The target is a sulfhydryl oxidase from Piroplasmida.

Target sequence: MVWLFSYIKDAFKRCEDAACRDEHDPSLVASATGTTLPPTRSELGRAGWLYLHSLAANFPDNPTELDSLRVKAWCYSFAELYPCHICKDGLVEIYKRIPPVTDNRRQFLLWTHDLHNAVNRDLSYPVFNATYEDLLRKYGPGGNV

Starting binder: SLREEMEDFYNEQAPHVKDPELKAKFKAQYEKTMKFLEKYEDSEDEKDQKITEDLINEILNILVLAFPDKFPDLY

The two are predicted to dock like this:
Amino acid sequence: MVWLFSYIKDAFKRCEDAACRDEHDPSLVASATGTTLPPTRSELGRAGWLYLHSLAANFPDNPTELDSLRVKAWCYSFAELYPCHICKDGLVEIYKRIPPVTDNRRQFLLWTHDLHNAVNRDLSYPVFNATYEDLLRKYGPGGNV
Amino acid sequence: SLREEMEDFYNEQAPHVKDPELKAKFKAQYEKTMKFLEKYEDSEDEKDQKITEDLINEILNILVLAFPDKFPDLY
């Protein structure tokens, strides 16, 4: 079917540039950027993915045993304490199928990508298949600005 | 039609792909997809529909790399 192509077209149809969207209405810009509203699930999710992928991309190639243990404990605590009960339940179930792998940077970063795809599949989003090199390019030390 | 819509989309977006390697991949995948759709765009066979989905998913993978800001939830 063609739902995937509709998803692609929708990503390009919207003016998602904040300047473009709010260019002619200062009250919308103030409402969108200056409000004290709580973060949406999407905002929380995007911040969580940014942190998790960046954490993994900066994880040591040759971690100490303590490094691996700490970050694994962090992964389980992050899921259990996630501030969305429905999202937390979903993460806990996915961890049973795809438990955190923290043996080295390559395994940990690829695991964060597998986790992200599993969450997106549960949300009926398309799946993006990145290589380790793609993920390092985006989130790694050389790719950060 | 799907072919017409995909042709319009490709012509509009392809000039904006800046990375030469991704630009070449996008062109190659677009042409591969259009060649398949020339024969099978209206097929109700599940095999052909799956092939169409896989071809378009490969276009998506290229676009996520070329336009990451358009797909904030995938990358």

Every structure and every change in binding described here is a computed prediction, not a measurement.

The first trial, L74V, gives a far poorer predicted binder than the starting design. In the binder's fourth helix, L74 rests against the target's Y7, Y125 and P126. With valine, the model cannot place the binder reliably. The shorter, β-branched side chain may fill this ring-lined site less well.

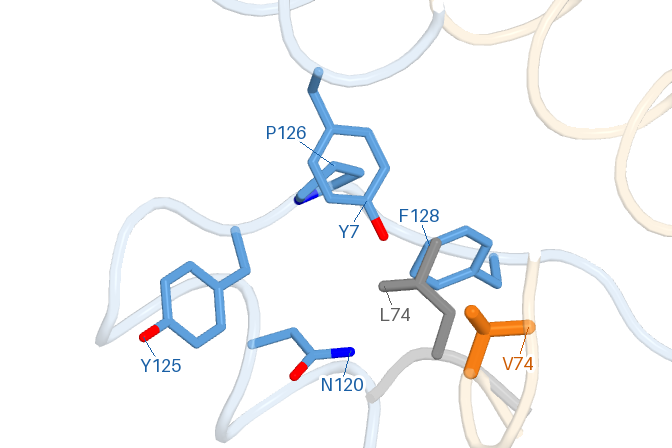
L74V near target Y7, Y125 and P126, with the old side chain gray, the new one orange and target residues blue. The close-ups each come from a single predicted structure, whose polar contacts are dashed; the discussion ignores those that don't recur across predictions.

With V64A, the design is a far poorer predicted binder than the start. V64, in helix 3, touches the target's F128, and the alanine variant has no dependable binding mode. Removing two methyl groups probably takes away useful hydrophobic contact with that ring.

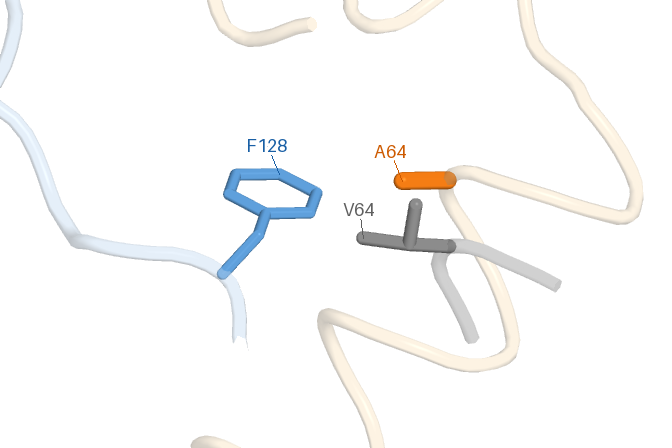
V64A beside target F128.

F67D also makes a far poorer predicted binder than the start. F67 lies in the loop after helix 3, against the target's F12. The variant's placement is uncertain, plausibly because a carboxylate is costly to bury beside a nonpolar ring.

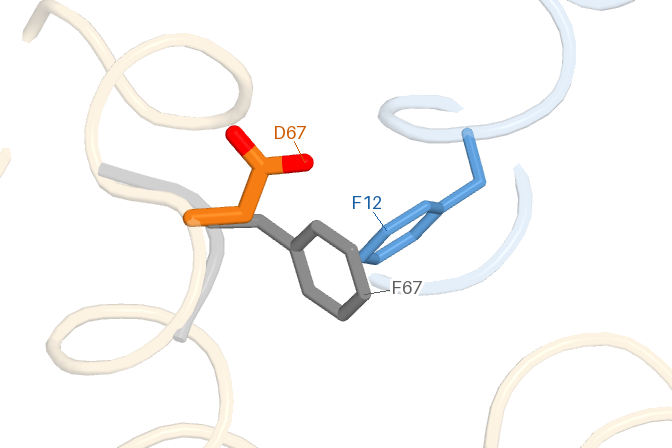
F67D beside target F12.

D73Y yields a far poorer predicted binder, so the start remains the running best. In helix 4, D73 forms a salt bridge with the target's R46 and touches Y125, while its backbone hydrogen-bonds to H116 and N120. Tyrosine removes the charge and adds bulk, either of which could explain why no reliable complex emerges.

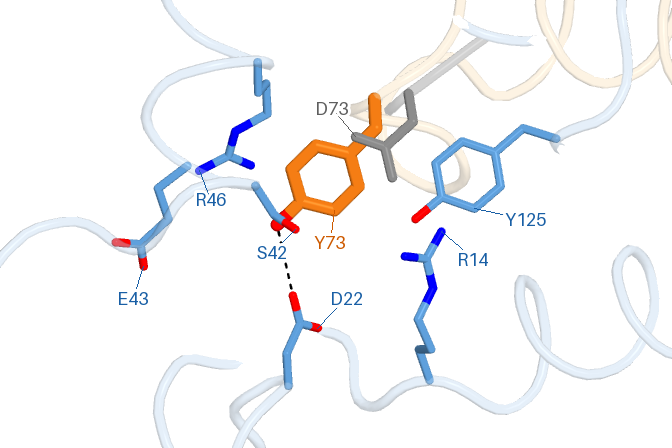
D73Y with target S42, R46 and Y125 among its neighbors.

K25R produces a better predicted binder and becomes the running best. K25, in helix 2, has no lasting target contact, whereas arginine forms a salt bridge with the target's D134. Its long reach and broad guanidinium group may outweigh the nearby positive charge of target R137.

Other contacts shift too. Binder E21 pairs with R137, binder N61 touches N129, and the backbone of binder L74 bonds to H116. Meanwhile, binder D73 loses its backbone bonds and P72 loosens from R46, so the gain may involve more than one salt bridge.

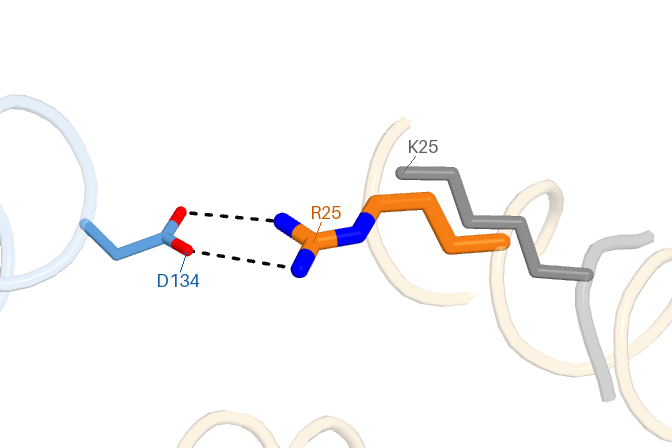
K25R beside target D134.

Adding P72Q makes a better predicted binder again, and the replacement is kept. Proline and glutamine at this helix 4 position both only graze the target's R46, although binder E53 gains a contact with target M1. The contacts do little to explain the result; relief of proline's backbone constraint is one possibility.

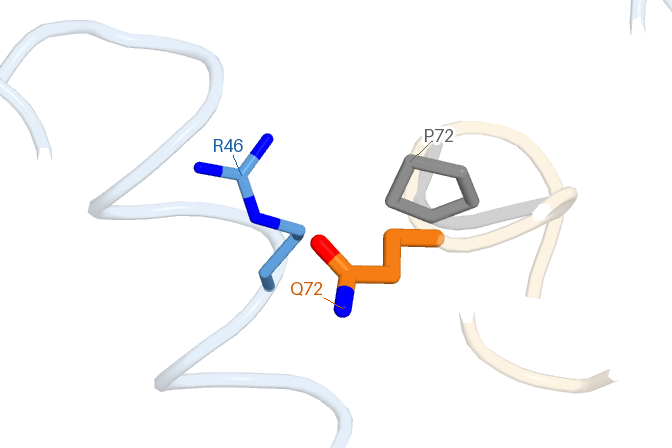
P72Q beside target R46.

I56V+K70M+D73E is a far poorer predicted binder than the running best and is dropped. Beforehand, I56 in helix 3 meets the target's L4 and F5, and K70 in helix 4 meets A11 and F12. Binder D73 by now bonds to target S42 as well as R46. The variant has no trustworthy placement. Glutamate keeps the charge but may overshoot these partners, though the three replacements cannot be judged separately.

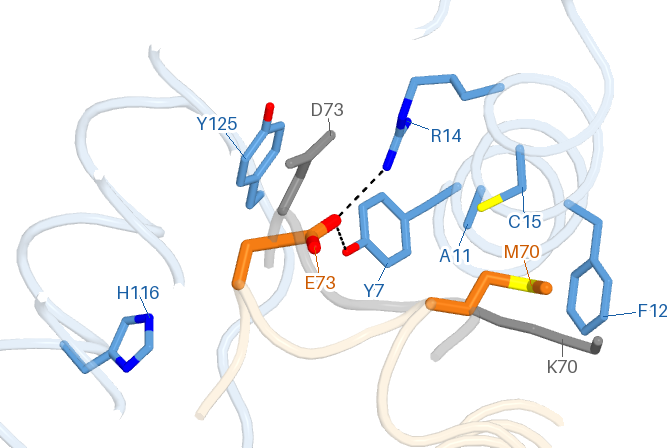
D73E and K70M near target A11, F12, H116 and Y125.

E5D is about as good a predicted binder as the running best, which stays unchanged. In helix 1, E5 touches the target's F5 and forms a salt bridge with K9. Aspartate loses the former contact and keeps the latter, suggesting that charge matters more than length here.

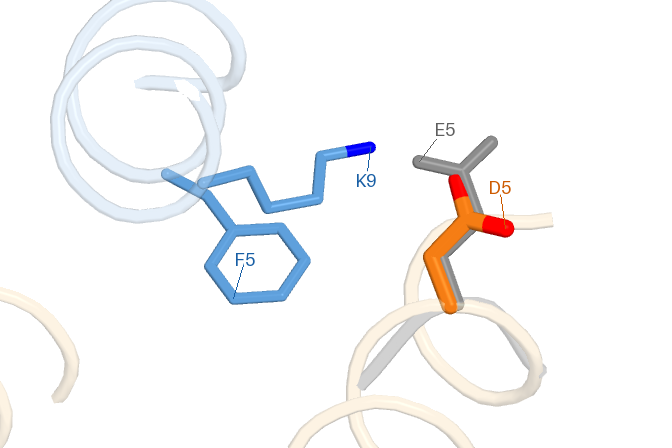
E5D beside target F5 and K9.

The combination E53M+L65M+Y75N proves a far poorer predicted binder than the running best. In helix 3, E53 touches the target's M1, and L65 touches F128 and D134. The binder's terminal Y75 sits among target H53, H113, H116, F128, L135, K138 and Y139, hydrogen-bonding to H53 and H113. The variant cannot be positioned with confidence. Losing such a well-enclosed ring is a likely cause, but this trial does not isolate it.

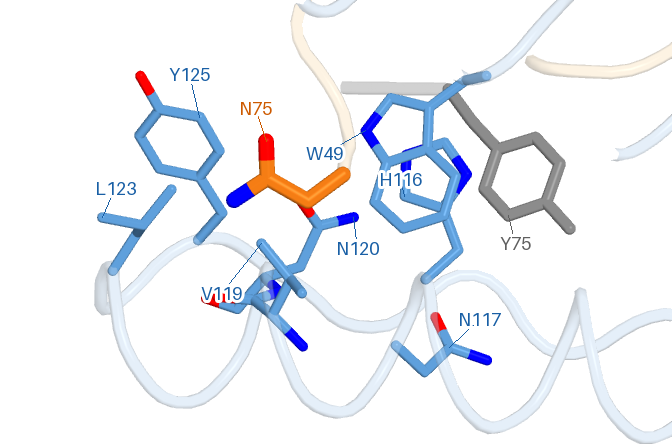
Y75N, overlaid on the earlier design's pose, near target W49, H116, N117 and N120.

H16L leaves the design neither a better nor a poorer predicted binder, and it is not kept. Neither side chain at this helix 1 position makes steady contact with the target, which fits the lack of effect.

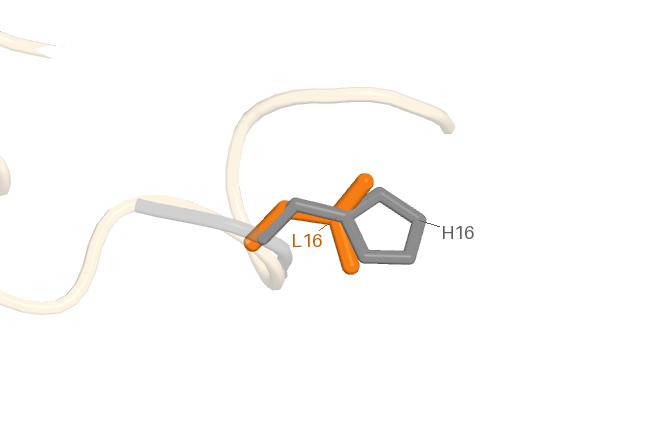
H16L, with no target residue close enough to draw.

E5D+N57Q+K70V gives a better predicted binder, and all three replacements enter the running best. Binder D5 keeps the contacts with target F5 and K9. In helix 3, Q57 touches the target's L4 and hydrogen-bonds to the V127 backbone, just as asparagine does. V70 retains target A11 and F12 and adds C15. Elsewhere, binder I56 gains V2 and L63 gains I8, while E53 loses M1 and Y75 loses its hydrogen bond to H53.

A compact nonpolar side chain plausibly suits the patch around A11 better than lysine. Still, no single replacement can take the credit, and E5D alone makes little difference.

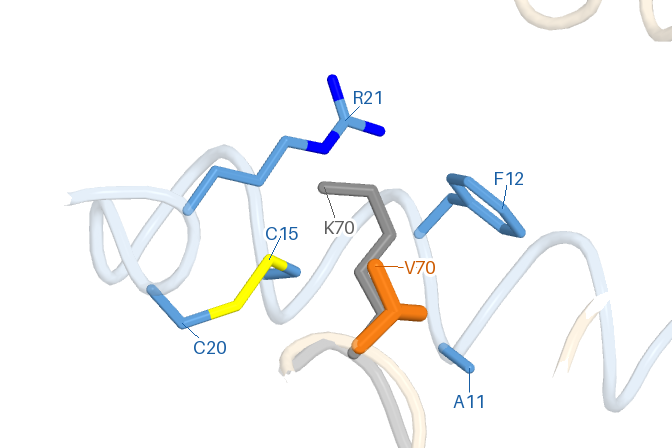
K70V near target A11, F12 and C15.

From this running best, T52V+Q57I+D69W makes a far poorer predicted binder. Binder T52 in helix 3 only brushes the target's V2, and D69 in helix 4 brushes C15 and C20. No convincing complex is found for the variant. Isoleucine cannot make the side-chain hydrogen bond from Q57 to target V127, and tryptophan may crowd the cysteines, but the cause is unresolved.

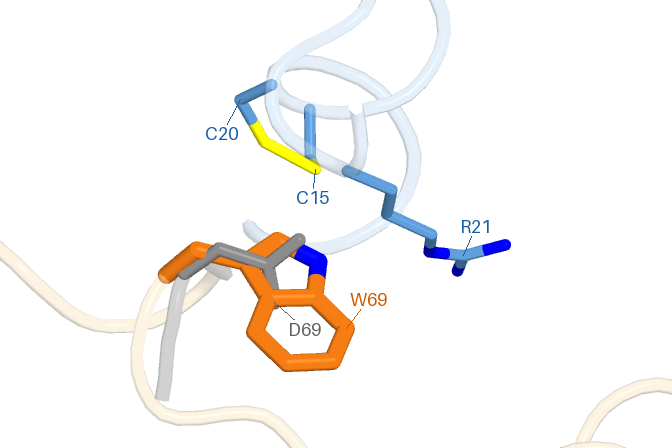
D69W, overlaid on the earlier design's pose, near target C15, C20 and R21.

V70L is a poorer predicted binder than the running best, so valine stays. Leucine still reaches the target's F12 and C15 but loses A11. Since both side chains are hydrophobic, the difference probably lies in shape, with valine fitting closer to the target surface.

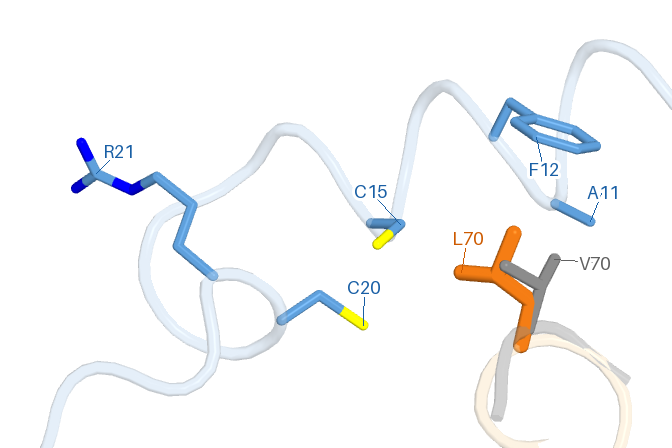
V70L near target A11, F12 and C15.

With E12R+L63W+V64M, the result is a far poorer predicted binder than the running best. E12, in helix 1, lies near the like-charged target E16, so arginine could in principle help. In helix 3, however, L63 already fits against the target's I8 and F12, and V64 against F128. The variant's binding mode is uncertain. Larger side chains may overfill this region and mask any benefit from the charge reversal.

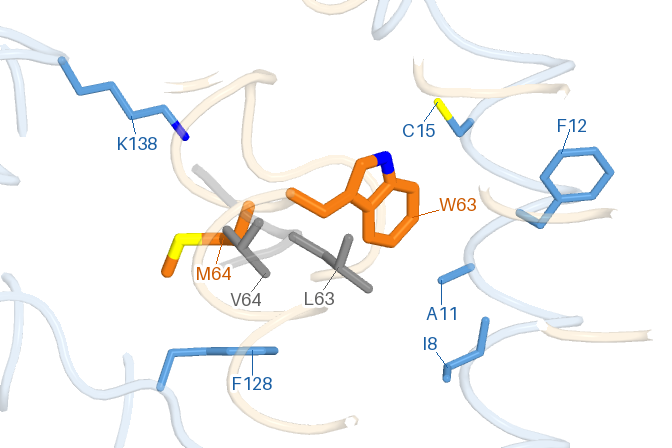
L63W and V64M near target I8, F12 and F128.

L22E makes a far poorer predicted binder than the running best. L22, in helix 2, has only glancing contact with the target's R137, and the glutamate variant cannot be reliably placed. So slight a contact does not explain the loss; leucine may instead support the binder's own fold.

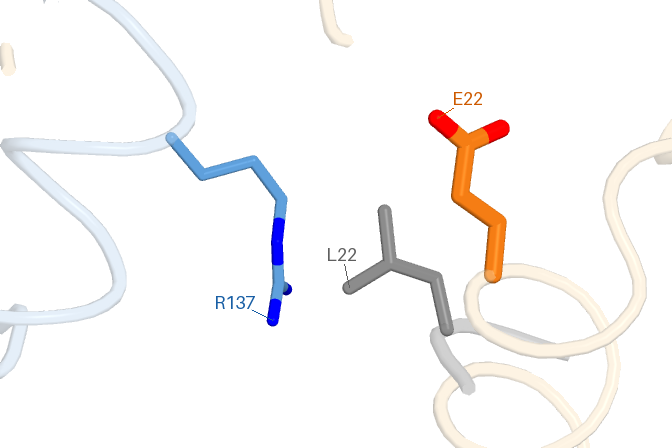
L22E, overlaid on the earlier design's pose, beside target R137.

L74F, too, is a far poorer predicted binder than the running best. Leucine contacts the target's Y7 and P126, and its backbone bonds to H116 and N120. Phenylalanine keeps P126 and the H116 bond and touches N120, V127 and F128, but it loses Y7 and the N120 bond. Binder E53 regains M1, while I56 loses V2 and Y75 loses its backbone bond to Y139. The ring appears to unsettle the binder's tail despite making new contacts.

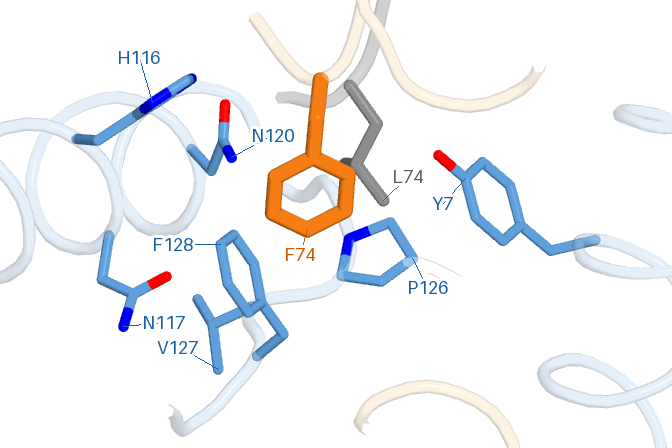
L74F among target Y7, H116, N120, P126, V127 and F128.

Q13R+Q72P+L74V gives a far poorer predicted binder, leaving the running best in place. In helix 1, R13 keeps glutamine's contact with the target's F12 and adds a salt bridge to E16. Proline at binder position 72 weakens the contact that Q72 now makes with R46. V74 keeps Y7, P126 and the N120 bond but loses the H116 bond. Elsewhere, binder E53 gains M1 and F71 gains I8. Earlier single replacements favor both Q72 and L74, so losing them may outweigh the new salt bridge.

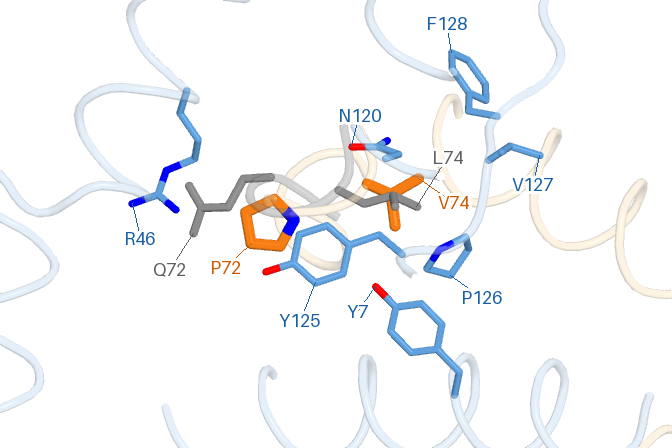
L74V and Q72P near target Y7, R46, N120 and P126.

The best design overall carries E5D+K25R+N57Q+K70V+P72Q. It is a far better predicted binder than the start, and its interface is modelled with confidence.

Final binder: SLREDMEDFYNEQAPHVKDPELKARFKAQYEKTMKFLEKYEDSEDEKDQKITEDLIQEILNILVLAFPDVFQDLY

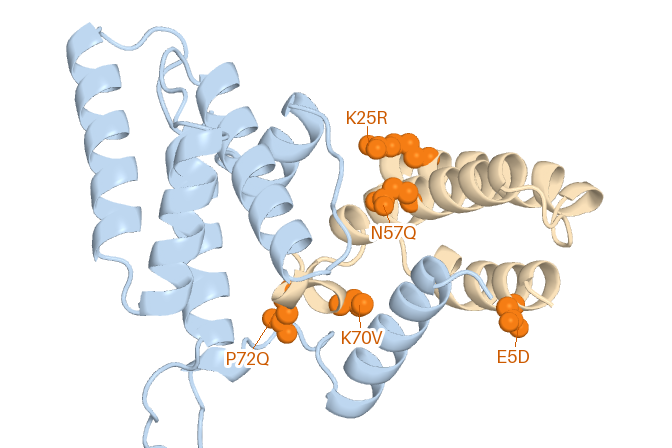
The final complex, with the target pale blue, the binder pale orange and side chains that differ from the start as orange spheres.

The predictions favor a binder that covers the target's F5, I8, A11, F12 and F128 with well-fitted nonpolar side chains. Binder F9, I56, L60, L63 and F71 contribute to this surface. Single replacements support valine over alanine at 64, phenylalanine over aspartate at 67, and valine over leucine at 70. At the tail, leucine at 74 fares better than either a smaller or a larger residue, and Y75 occupies a pocket lined by target histidines and F128.

Around this core, the predictions favor aspartate at binder position 73 facing target R46, arginine at 25 facing D134, and glutamine over proline at 72. Either acid serves at 5, opposite K9, and both amides at 57 bond to the V127 backbone. They disfavor acids in place of binder L22 or F67, a bulky ring at 73, and resizing snug hydrophobic side chains, even when that adds contacts.